Designing a minibinder against a MerR-type helix-turn-helix protein

The binder covers a patch of helices, loops and a short strand on its target, an HTH merR-type domain-containing protein from Mycobacteriales. The binder itself is a helical miniprotein of 81 residues. Every structure and every effect on binding here comes from computational prediction, with nothing measured.

Target sequence: MVEHRGEAGAPASGHGVYGISVAAELSGIPVQSLRLYERYGLLTPARSQGGTRRYSADDLARLRRISGLVEAGVNLAGIARILDLEDDNETLAAANTDLRSTNRTLREAAKAAKPAESRDGQGTRR

Starting binder: SIEEDFRRLAEGRATPEELDEIVDFLADPANRAAFLRIENRLRDLPRLRRFLRNLRRQLARGGGSRAELRATLRSFNEEAR

Modelled complex:
């Protein structure tokens, strides 16, 4: 187990390394606002074993998205809803991609299992 | 059931044992598909759903230790009371 990953190289993007004061400085967002965004569920910083908030590089990217929406005049309840819809859209897009890939695989398997047929334009009746 | 543990978490009523069960569930990569399905069933609890989605992203991208995960769940449980 390596506890000191940040000093040996860049930490994984989901690993929380920044305390709240540092995250506030890096994001340009006041500490009080970071706590408020957490209460609205806009992001979820990890907690150290002692209960201290730790923000990741991904959390900082999320904060940039949140700031853009605040700047556009969206209130926090609206931002929460927009982020929910964006997350749902990502889930649906990934599912669509998986289904398209599965269909392609099934069509290729069906072609490989079936001899070439001269009947493609023939409406066979039974 | 693990989904009932999540719902008790949303109410701030998860016991320490239930938090441990949730940690074990989330820390096991084999449960990732089941986690996503439970997350999608939690539309009636949007705050819990957002919290769990955020945790899933952290874990997928090299999130912290099991102890850090437990502390995160405990904090959410306490705030939900």
């Amino acid at each position: 187990m390596v506890e000191h990953r940040g000093e040996a190289g860049a930490p994984a993007s989901g690993h929380g390394v920044y305390g709240i004061s540092v995250a506030a400085e890096l994001s340009g967002i006041p500490v009080q606002s970071l706590r408020l965004y957490e209460r609205y569920g806009l992001l979820t910083p990890a907690r150290s074993q002692g209960g201290t908030r730790r923000y990741s590089a991904d959390d900082l990217a999320r904060l940039r998205r949140i700031s853009g929406l605040v700047e556009a005049g969206v209130n926090l309840a609206g931002i929460a809803r927009i982020l929910d819809l964006e997350d749902d859209n990502e889930t649906l897009a990934a599912a669509n991609t998986d289904l398209r890939s599965t269909n392609r695989t099934l069509r290729e398997a069906a072609k490989a299992a079936k001899p070439a047929e001269s009947r493609d334009g023939q409406g066979t009746r039974r | 059931s693990i989904e009932e543990d999540f719902r008790r978490l949303a109410e701030g009523r998860a016991t320490p044992e239930e938090l441990d069960e949730i940690v074990d569930f989330l820390a096991d990569p084999a449960n990732r598909a089941a986690f996503l399905r439970i997350e999608n069933r939690l539309r009636d609890l949007p705050r819990l759903r957002r919290f769990l989605r955020n945790l899933r992203r952290q874990l997928a991208r090299g999130g912290g230790s099991r102890a850090e995960l437990r502390a995160t769940l405990r904090s959410f449980n306490e705030e939900a009371r």

Each mutant is built from the current lead, the best design so far, and compared with it. Changes are always in the binder, and the starting design is the first lead.

1. Problem: What's the verdict on Arg50 to Phe with Gly62 to His? Solution: Unfavourable, with far weaker predicted binding. In the lead, Arg50 on helix 4 rests against target Gly41 and forms a salt bridge with target Asp84, while loop residue Gly62 grazes target Ala12, Gly14 and His15. The mutant cannot be placed reliably on the target. Losing the charge or crowding the loop could each be responsible, and the lead stays.

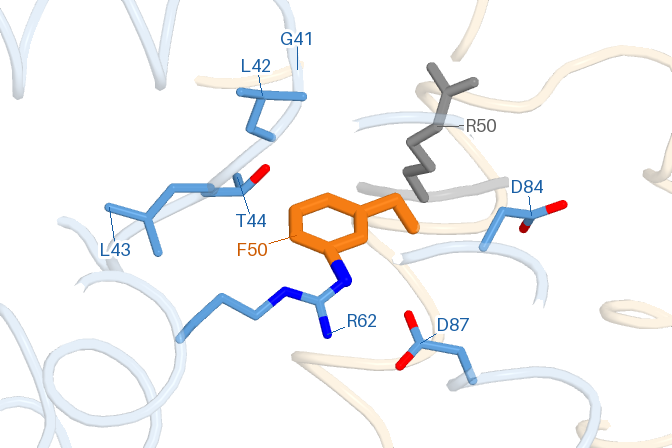
Arg50 to Phe near target Gly41, Asp84 and Asp87, with the old side chain gray, the new one orange and target residues blue. Here and below, any dashes link polar atoms that lie close in one sampled model; the description keeps to bonds found in a majority of the models.

2. Problem: Is Arg53 to Lys with Leu55 to Ile harmful or helpful to the complex? Solution: Helpful, by prediction. On helix 4, Arg53 pairs with target Asp87 and Asp88, whereas Lys53 pairs with target Asp84 and Asp88 and hydrogen bonds to the Asp84 backbone. Ile55 adds a light touch on target Thr44. Lysine's compact charged tip may fit these acids better, though the two changes share the credit. Both are carried forward.

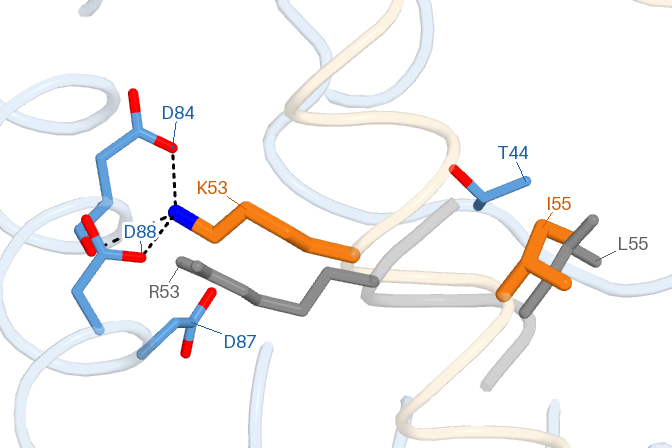
Arg53 to Lys and Leu55 to Ile, with target Thr44, Asp84, Asp87 and Asp88.

3. Problem: If Lys53 to Asn and Gly63 to Gln were made, would binding suffer? Solution: Yes, modelled binding would suffer badly. Neutral Asn53 trades the lysine's salt bridges for a hydrogen bond to target Asp87. In the loop, Gly63 skims target Gly14 and His15, while Gln63 bonds to target Ser56. Binder Arg61 also loses its backbone hydrogen bond to target Gly14, which suggests a displaced loop. Neither change is kept.

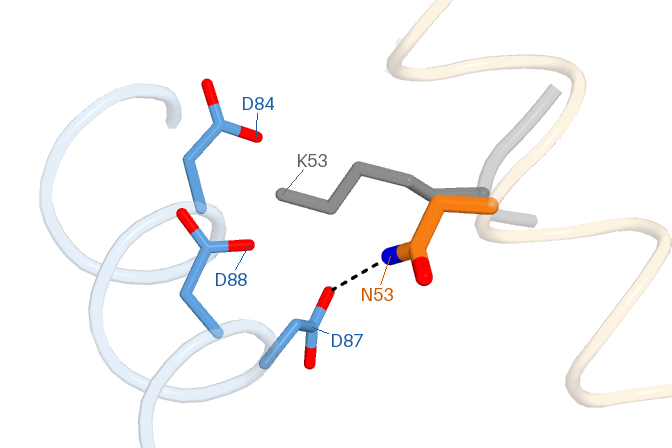
Lys53 to Asn, with target Asp84, Asp87 and Asp88.

4. Problem: Does the binder bind better with Ala33 to Gly and Ser75 to Glu? Solution: No, the prediction is about the same, so the lead stays. Position 33 on helix 3 makes no lasting target contact either way. On helix 5, Glu75 still lies against target Arg47 but loses the serine's hydrogen bond, and no salt bridge replaces it. Elsewhere, binder Arg50 gains a bond to the target Tyr40 backbone while binder Arg57 loses a salt bridge to target Glu90, so gains and losses may cancel.

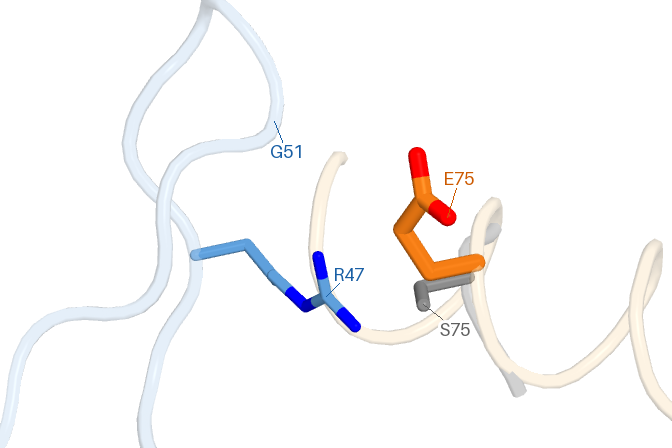
Ser75 to Glu, with target Arg47 and Gly51.

5. Problem: Should I expect Arg43 to Ile with Ala71 to Asp to boost binding? Solution: No, expect a decline. Loop residue 43 gives up a faint contact with target Asp88, and binder Arg57 loses its salt bridge to target Glu90. Asp71 on helix 5 leans on target Arg47, as alanine does, without forming a salt bridge. An unpaired charge at the interface may be costly, but its effect is not isolated. Both changes are dropped.

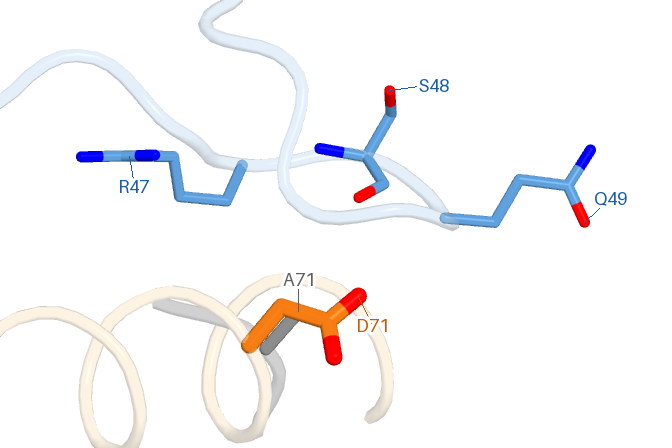
Ala71 to Asp, with target Arg47, Ser48 and Gln49.

6. Problem: Can you tell me whether Phe35 to Leu with Ser75 to Ala damages the interface? Solution: No damage is predicted, and binding likely benefits. Ala75 stays against target Arg47 without the serine's hydrogen bond, and binder Glu79 gains a salt bridge to target Arg53. Alanine favours helices and may steady helix 5. Position 35 on helix 3 has no stable target contact before or after, so any contribution is probably indirect. This mutant becomes the current lead.

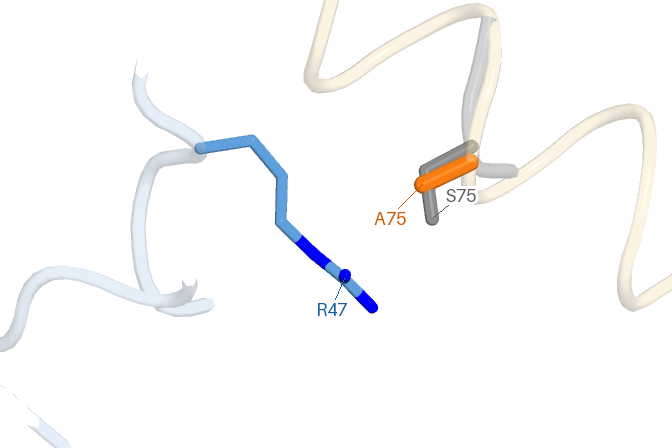
Ser75 to Ala, with target Arg47.

7. Problem: What's the verdict on Gln58 to Arg with Thr72 to Pro? Solution: Unfavourable, with much weaker computed binding. In the lead, Gln58 on helix 4 and Thr72 on helix 5 hydrogen bond to the backbone of target Thr44 and Arg47, respectively. The mutant has no dependable bound arrangement. Proline may distort helix 5, and arginine may be too long to replace the glutamine. The lead stands.

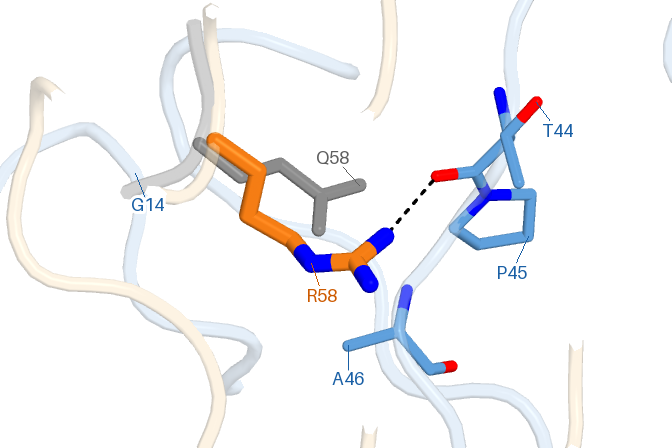
Gln58 to Arg, with target Gly14, Thr44, Pro45 and Ala46.

8. Problem: Is binder Arg47 to Thr with Lys53 to Asn harmful or helpful? Solution: Neither; the prediction is roughly neutral, and the lead is retained. On helix 4, Thr47 loses the arginine's hydrogen bond to the target Arg39 backbone. Asn53 again swaps salt bridges for a bond to target Asp87, while binder Leu36 settles against target Thr91. Position 53 can apparently manage without a charge, which casts suspicion on Gln63 in mutant 3, although the backgrounds differ.

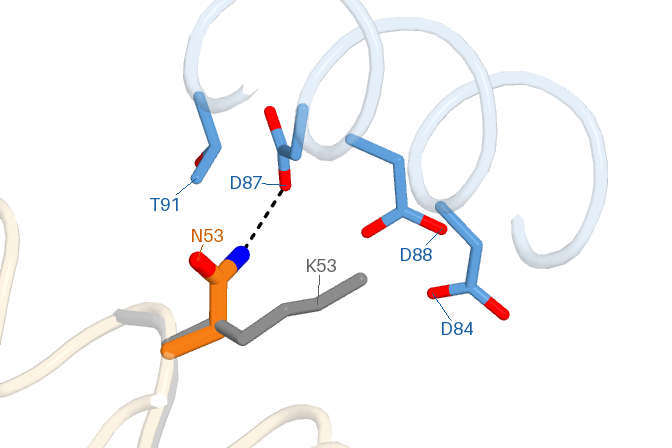
Lys53 to Asn, with target Asp84, Asp87, Asp88 and Thr91.

9. Problem: If Lys53 to Arg and Ile55 to Leu were made, would binding suffer? Solution: Yes, predicted binding would suffer. This undoes mutant 2. Arg53 keeps the salt bridge to target Asp88 but loses the lysine's links to target Asp84, while either residue at 55 brushes target Thr44. The contacts point to position 53, though the changes again come together. Lys53 and Ile55 remain.

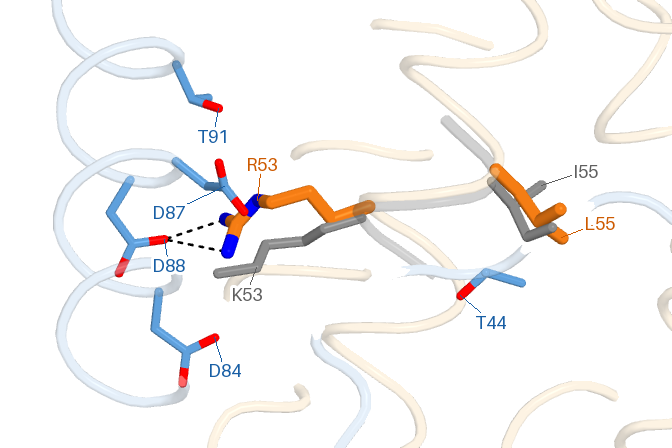
Lys53 to Arg and Ile55 to Leu, with target Thr44, Asp84, Asp87 and Asp88.

10. Problem: Does the binder bind better with Lys53 to Leu and Arg57 to Ala? Solution: No, it is predicted to bind far worse. In the lead, Lys53 pairs with target Asp84 and Asp88, and Arg57, a helical turn along, pairs with target Asp87. Neither replacement side chain offers these acids a charge or a hydrogen bond, which may explain why no convincing complex emerges. The mutant is set aside.

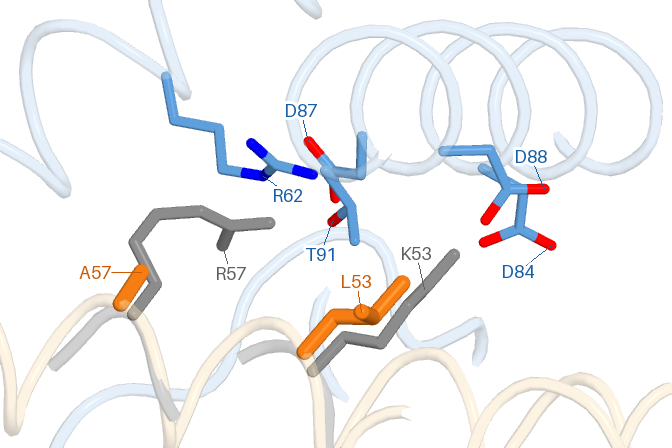
Lys53 to Leu and Arg57 to Ala, with target Arg62, Asp84, Asp87 and Asp88.

11. Problem: Should I expect Gly63 to Asn with Thr72 to Tyr to boost binding? Solution: No, expect a steep decline. The lead's Gly63 sits lightly by target Gly14 and His15, and its Thr72 bonds to the target Arg47 backbone. The mutant's placement is too uncertain to read contacts from. Tyrosine may be too large beside the target strand, or the loop may need glycine's flexibility. The lead is unchanged.

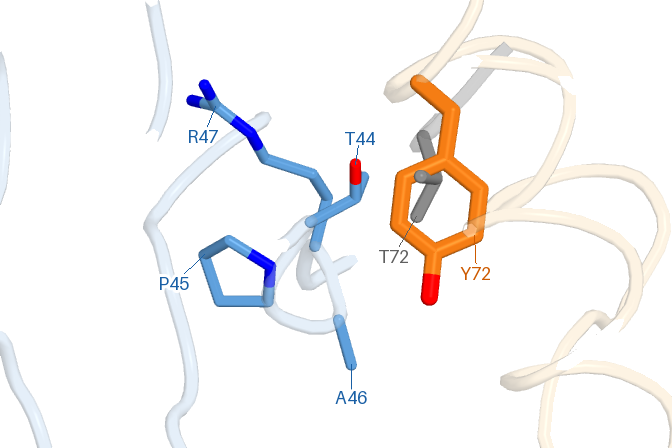
Thr72 to Tyr, with target Thr44, Pro45, Ala46 and Arg47.

12. Problem: Can you tell me whether Arg56 to Trp with Glu68 to Trp damages the interface? Solution: Yes, binding is expected to suffer greatly. Arg56 on helix 4 only just reaches target Thr91, and Glu68 on helix 5 skirts target His15 and Arg47 through Gln49. With tryptophans there, the binder finds no reliable position. Such light contacts do not explain so large a loss, though bulk may matter. Neither change survives.

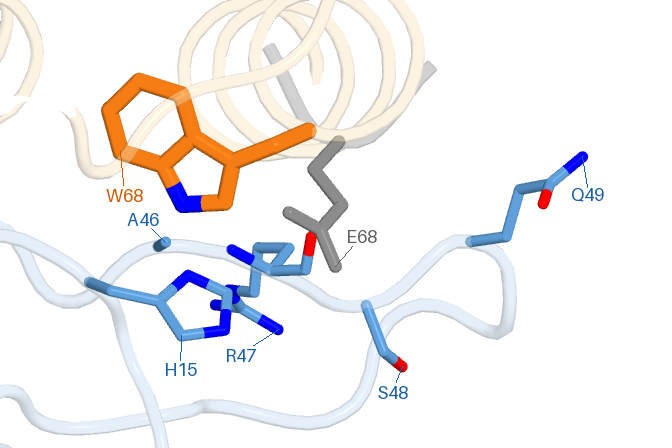
Glu68 to Trp, overlaid on the lead's pose, with target His15, Arg47, Ser48 and Gln49.

13. Problem: What's the verdict on Arg61 to Lys with Ala71 to Val? Solution: Unfavourable, with weaker modelled binding. At the end of helix 4, Lys61 keeps the links to target Gly14 and Asp58 but loses the arginine's salt bridge to target Glu90. Val71 touches target Gln49 as well as Arg47, while binder Ala75 loses contact with that arginine. Lysine's shorter reach or valine's bulk may outweigh gains elsewhere, including a salt bridge from binder Arg57 to target Asp58. The lead holds.

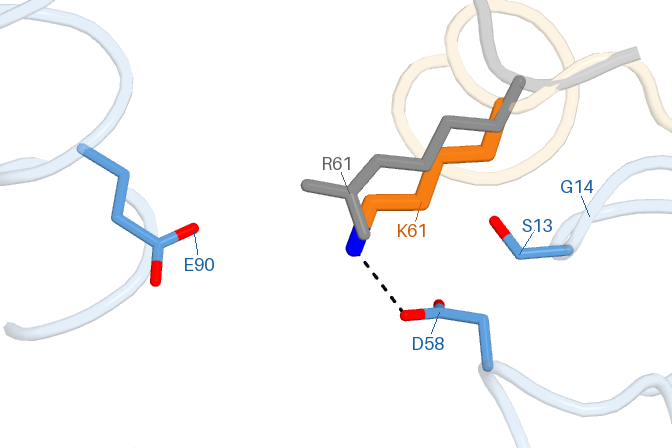
Arg61 to Lys, with target Ser13, Gly14, Asp58 and Glu90.

14. Problem: Is Arg49 to Tyr with Glu79 to Asp harmful or helpful? Solution: Helpful, according to the prediction. On helix 4, Tyr49 replaces a salt bridge to target Asp88 with a hydrogen bond. On helix 5, the shorter Asp79 loses salt bridges to target Arg47 and Arg53 and stays near the like-charged target Glu38. Binder Lys53 shifts from target Asp88 to Asp87, and binder Glu68 closes against target Arg47. The contacts do not readily explain the gain, though the binder may seat better overall. Both changes join the current lead.

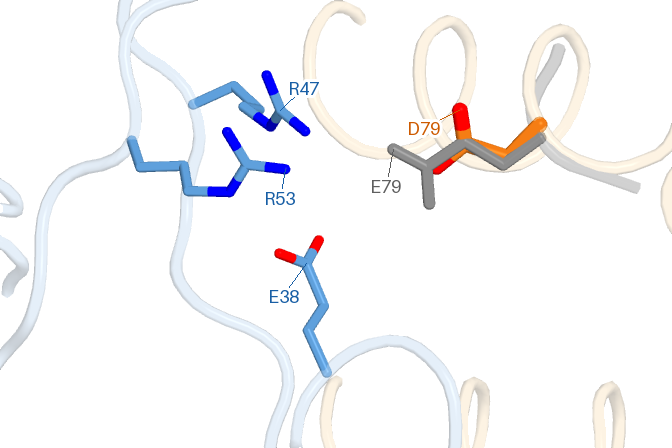
Glu79 to Asp, with target Glu38, Arg47 and Arg53.

15. Problem: If Asn54 to Arg and Ile55 to Thr were made, would binding suffer? Solution: Yes, computed binding would fall sharply. Asn54, midway along helix 4, nestles against target Leu43 and hydrogen bonds to target Thr44 and the Gly41 backbone. Arg54 adds a bond to the target Leu42 backbone, but loses the Thr44 bond and brings positive charge close to target Arg62. Thr55 gives up a light contact with target Thr44. Repulsion is one plausible cause, and the lead stays.

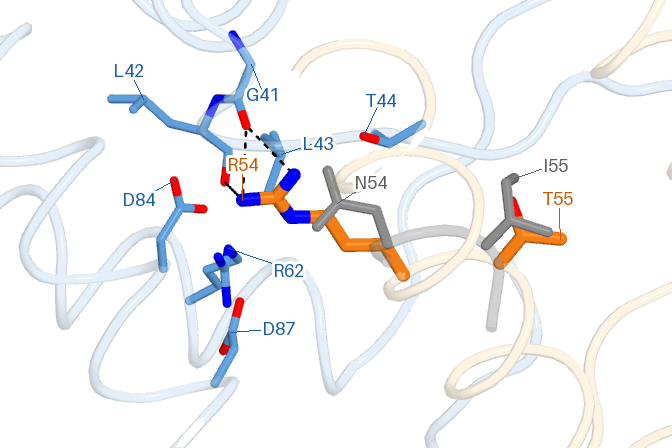
Asn54 to Arg and Ile55 to Thr, with target Gly41, Leu42, Leu43, Thr44 and Arg62.

16. Problem: Does the binder bind better with Arg57 to Trp and Glu68 to Tyr? Solution: No, the prediction is far worse, with no trustworthy bound structure. Although close to target Arg62, the lead's Arg57 forms salt bridges with target Asp87 and Glu90, which tryptophan cannot make. Glu68 lies against target Arg47, where an aromatic ring may fit poorly. Either change could be at fault, and both are discarded.

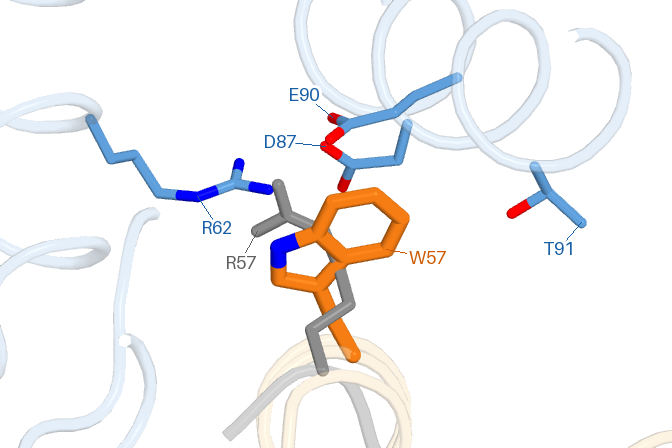
Arg57 to Trp, with target Arg62, Asp87, Glu90 and Thr91.

17. Problem: Should I expect Arg57 to Lys with Gly62 to Ala to boost binding? Solution: No, expect a decline. Lys57 keeps the salt bridge to target Glu90 but loses the one to target Asp87. Ala62 presses on target Gly14, which the glycine only grazes, and binder Arg61 loses its backbone bond to that residue. Even a methyl group may disturb this loop, and arginine's broad tip may span the acids better. The lead is kept.

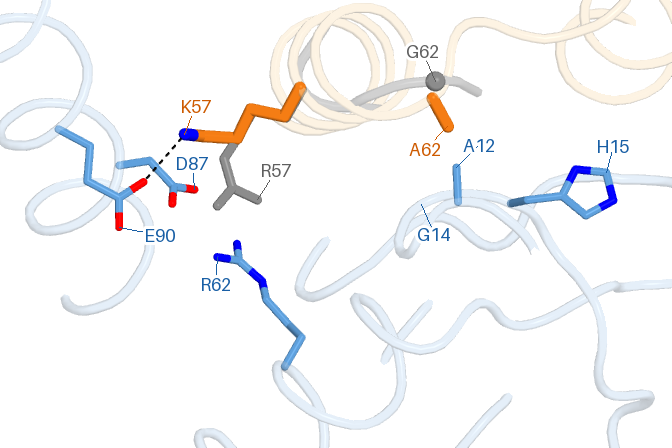
Arg57 to Lys and Gly62 to Ala, with target Gly14, Arg62, Asp87 and Glu90.

18. Problem: Can you tell me whether Leu36 to Arg with Arg43 to Pro damages the interface? Solution: Yes, predicted binding suffers heavily. Position 36 on helix 3 makes only glancing contact with target Thr91 as either residue. Pro43 removes the lead's salt bridge to target Asp88, while binder Arg61 draws closer to target Asp58. These shifts seem small for such a drop, so proline may also strain the loop, or Arg36 may upset the binder's own packing. Neither change is adopted.

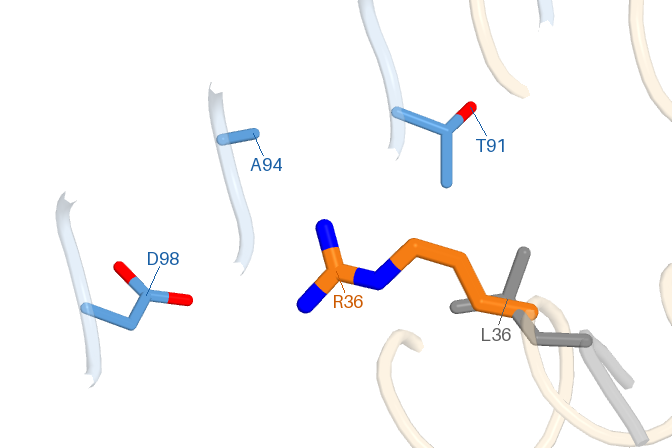
Leu36 to Arg, with target Thr91, Ala94 and Asp98.

The best design overall is mutant 14, which has a confidently modelled interface and is predicted to bind far better than the start. It carries Phe35 to Leu, Arg49 to Tyr, Arg53 to Lys, Leu55 to Ile, Ser75 to Ala and Glu79 to Asp.

Final binder: SIEEDFRRLAEGRATPEELDEIVDFLADPANRAALLRIENRLRDLPRLYRFLKNIRRQLARGGGSRAELRATLRAFNEDAR

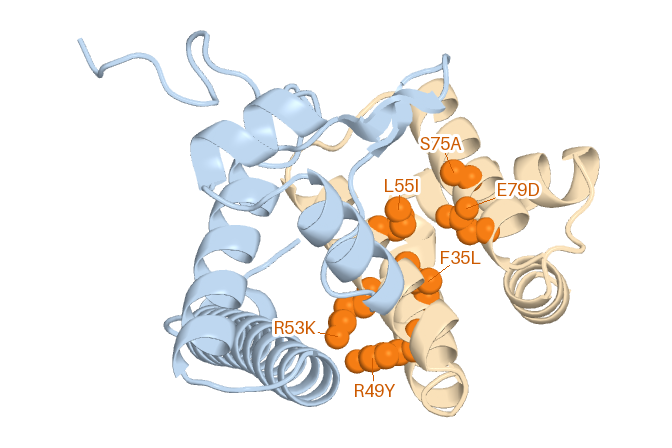
The final complex, with the target pale blue, the binder pale orange and side chains that differ from the start as orange spheres.

So what does this target want? Every change comes paired with another, so preferences at single positions are inferences. The predictions favour a positively charged face on helix 4, with Arg50, Lys53, Arg57 and Arg61 meeting target Asp58, Asp84, Asp87 and Glu90. Arginine is not always the preferred residue: Lys53 with Ile55 beats Arg53 with Leu55, and neutral Tyr49 serves alongside Arg43 at target Asp88. Near target Thr44, the favoured design keeps Phe51 for packing and the neutral amides Asn54 and Gln58 for hydrogen bonds.

Along the target strand around Arg47, the predictions favour small side chains on helix 5, namely Ala71, Thr72 and Ala75. They also favour keeping binder Gly62 and Gly63 beside the backbone bond from Arg61 to target Gly14. The binder features to avoid are those seen in the mutants predicted to be weakest: nonpolar replacements at 50, 53 and 57, a positive charge at 54, aromatic bulk at 56, 68 or 72, and proline at 43 or 72.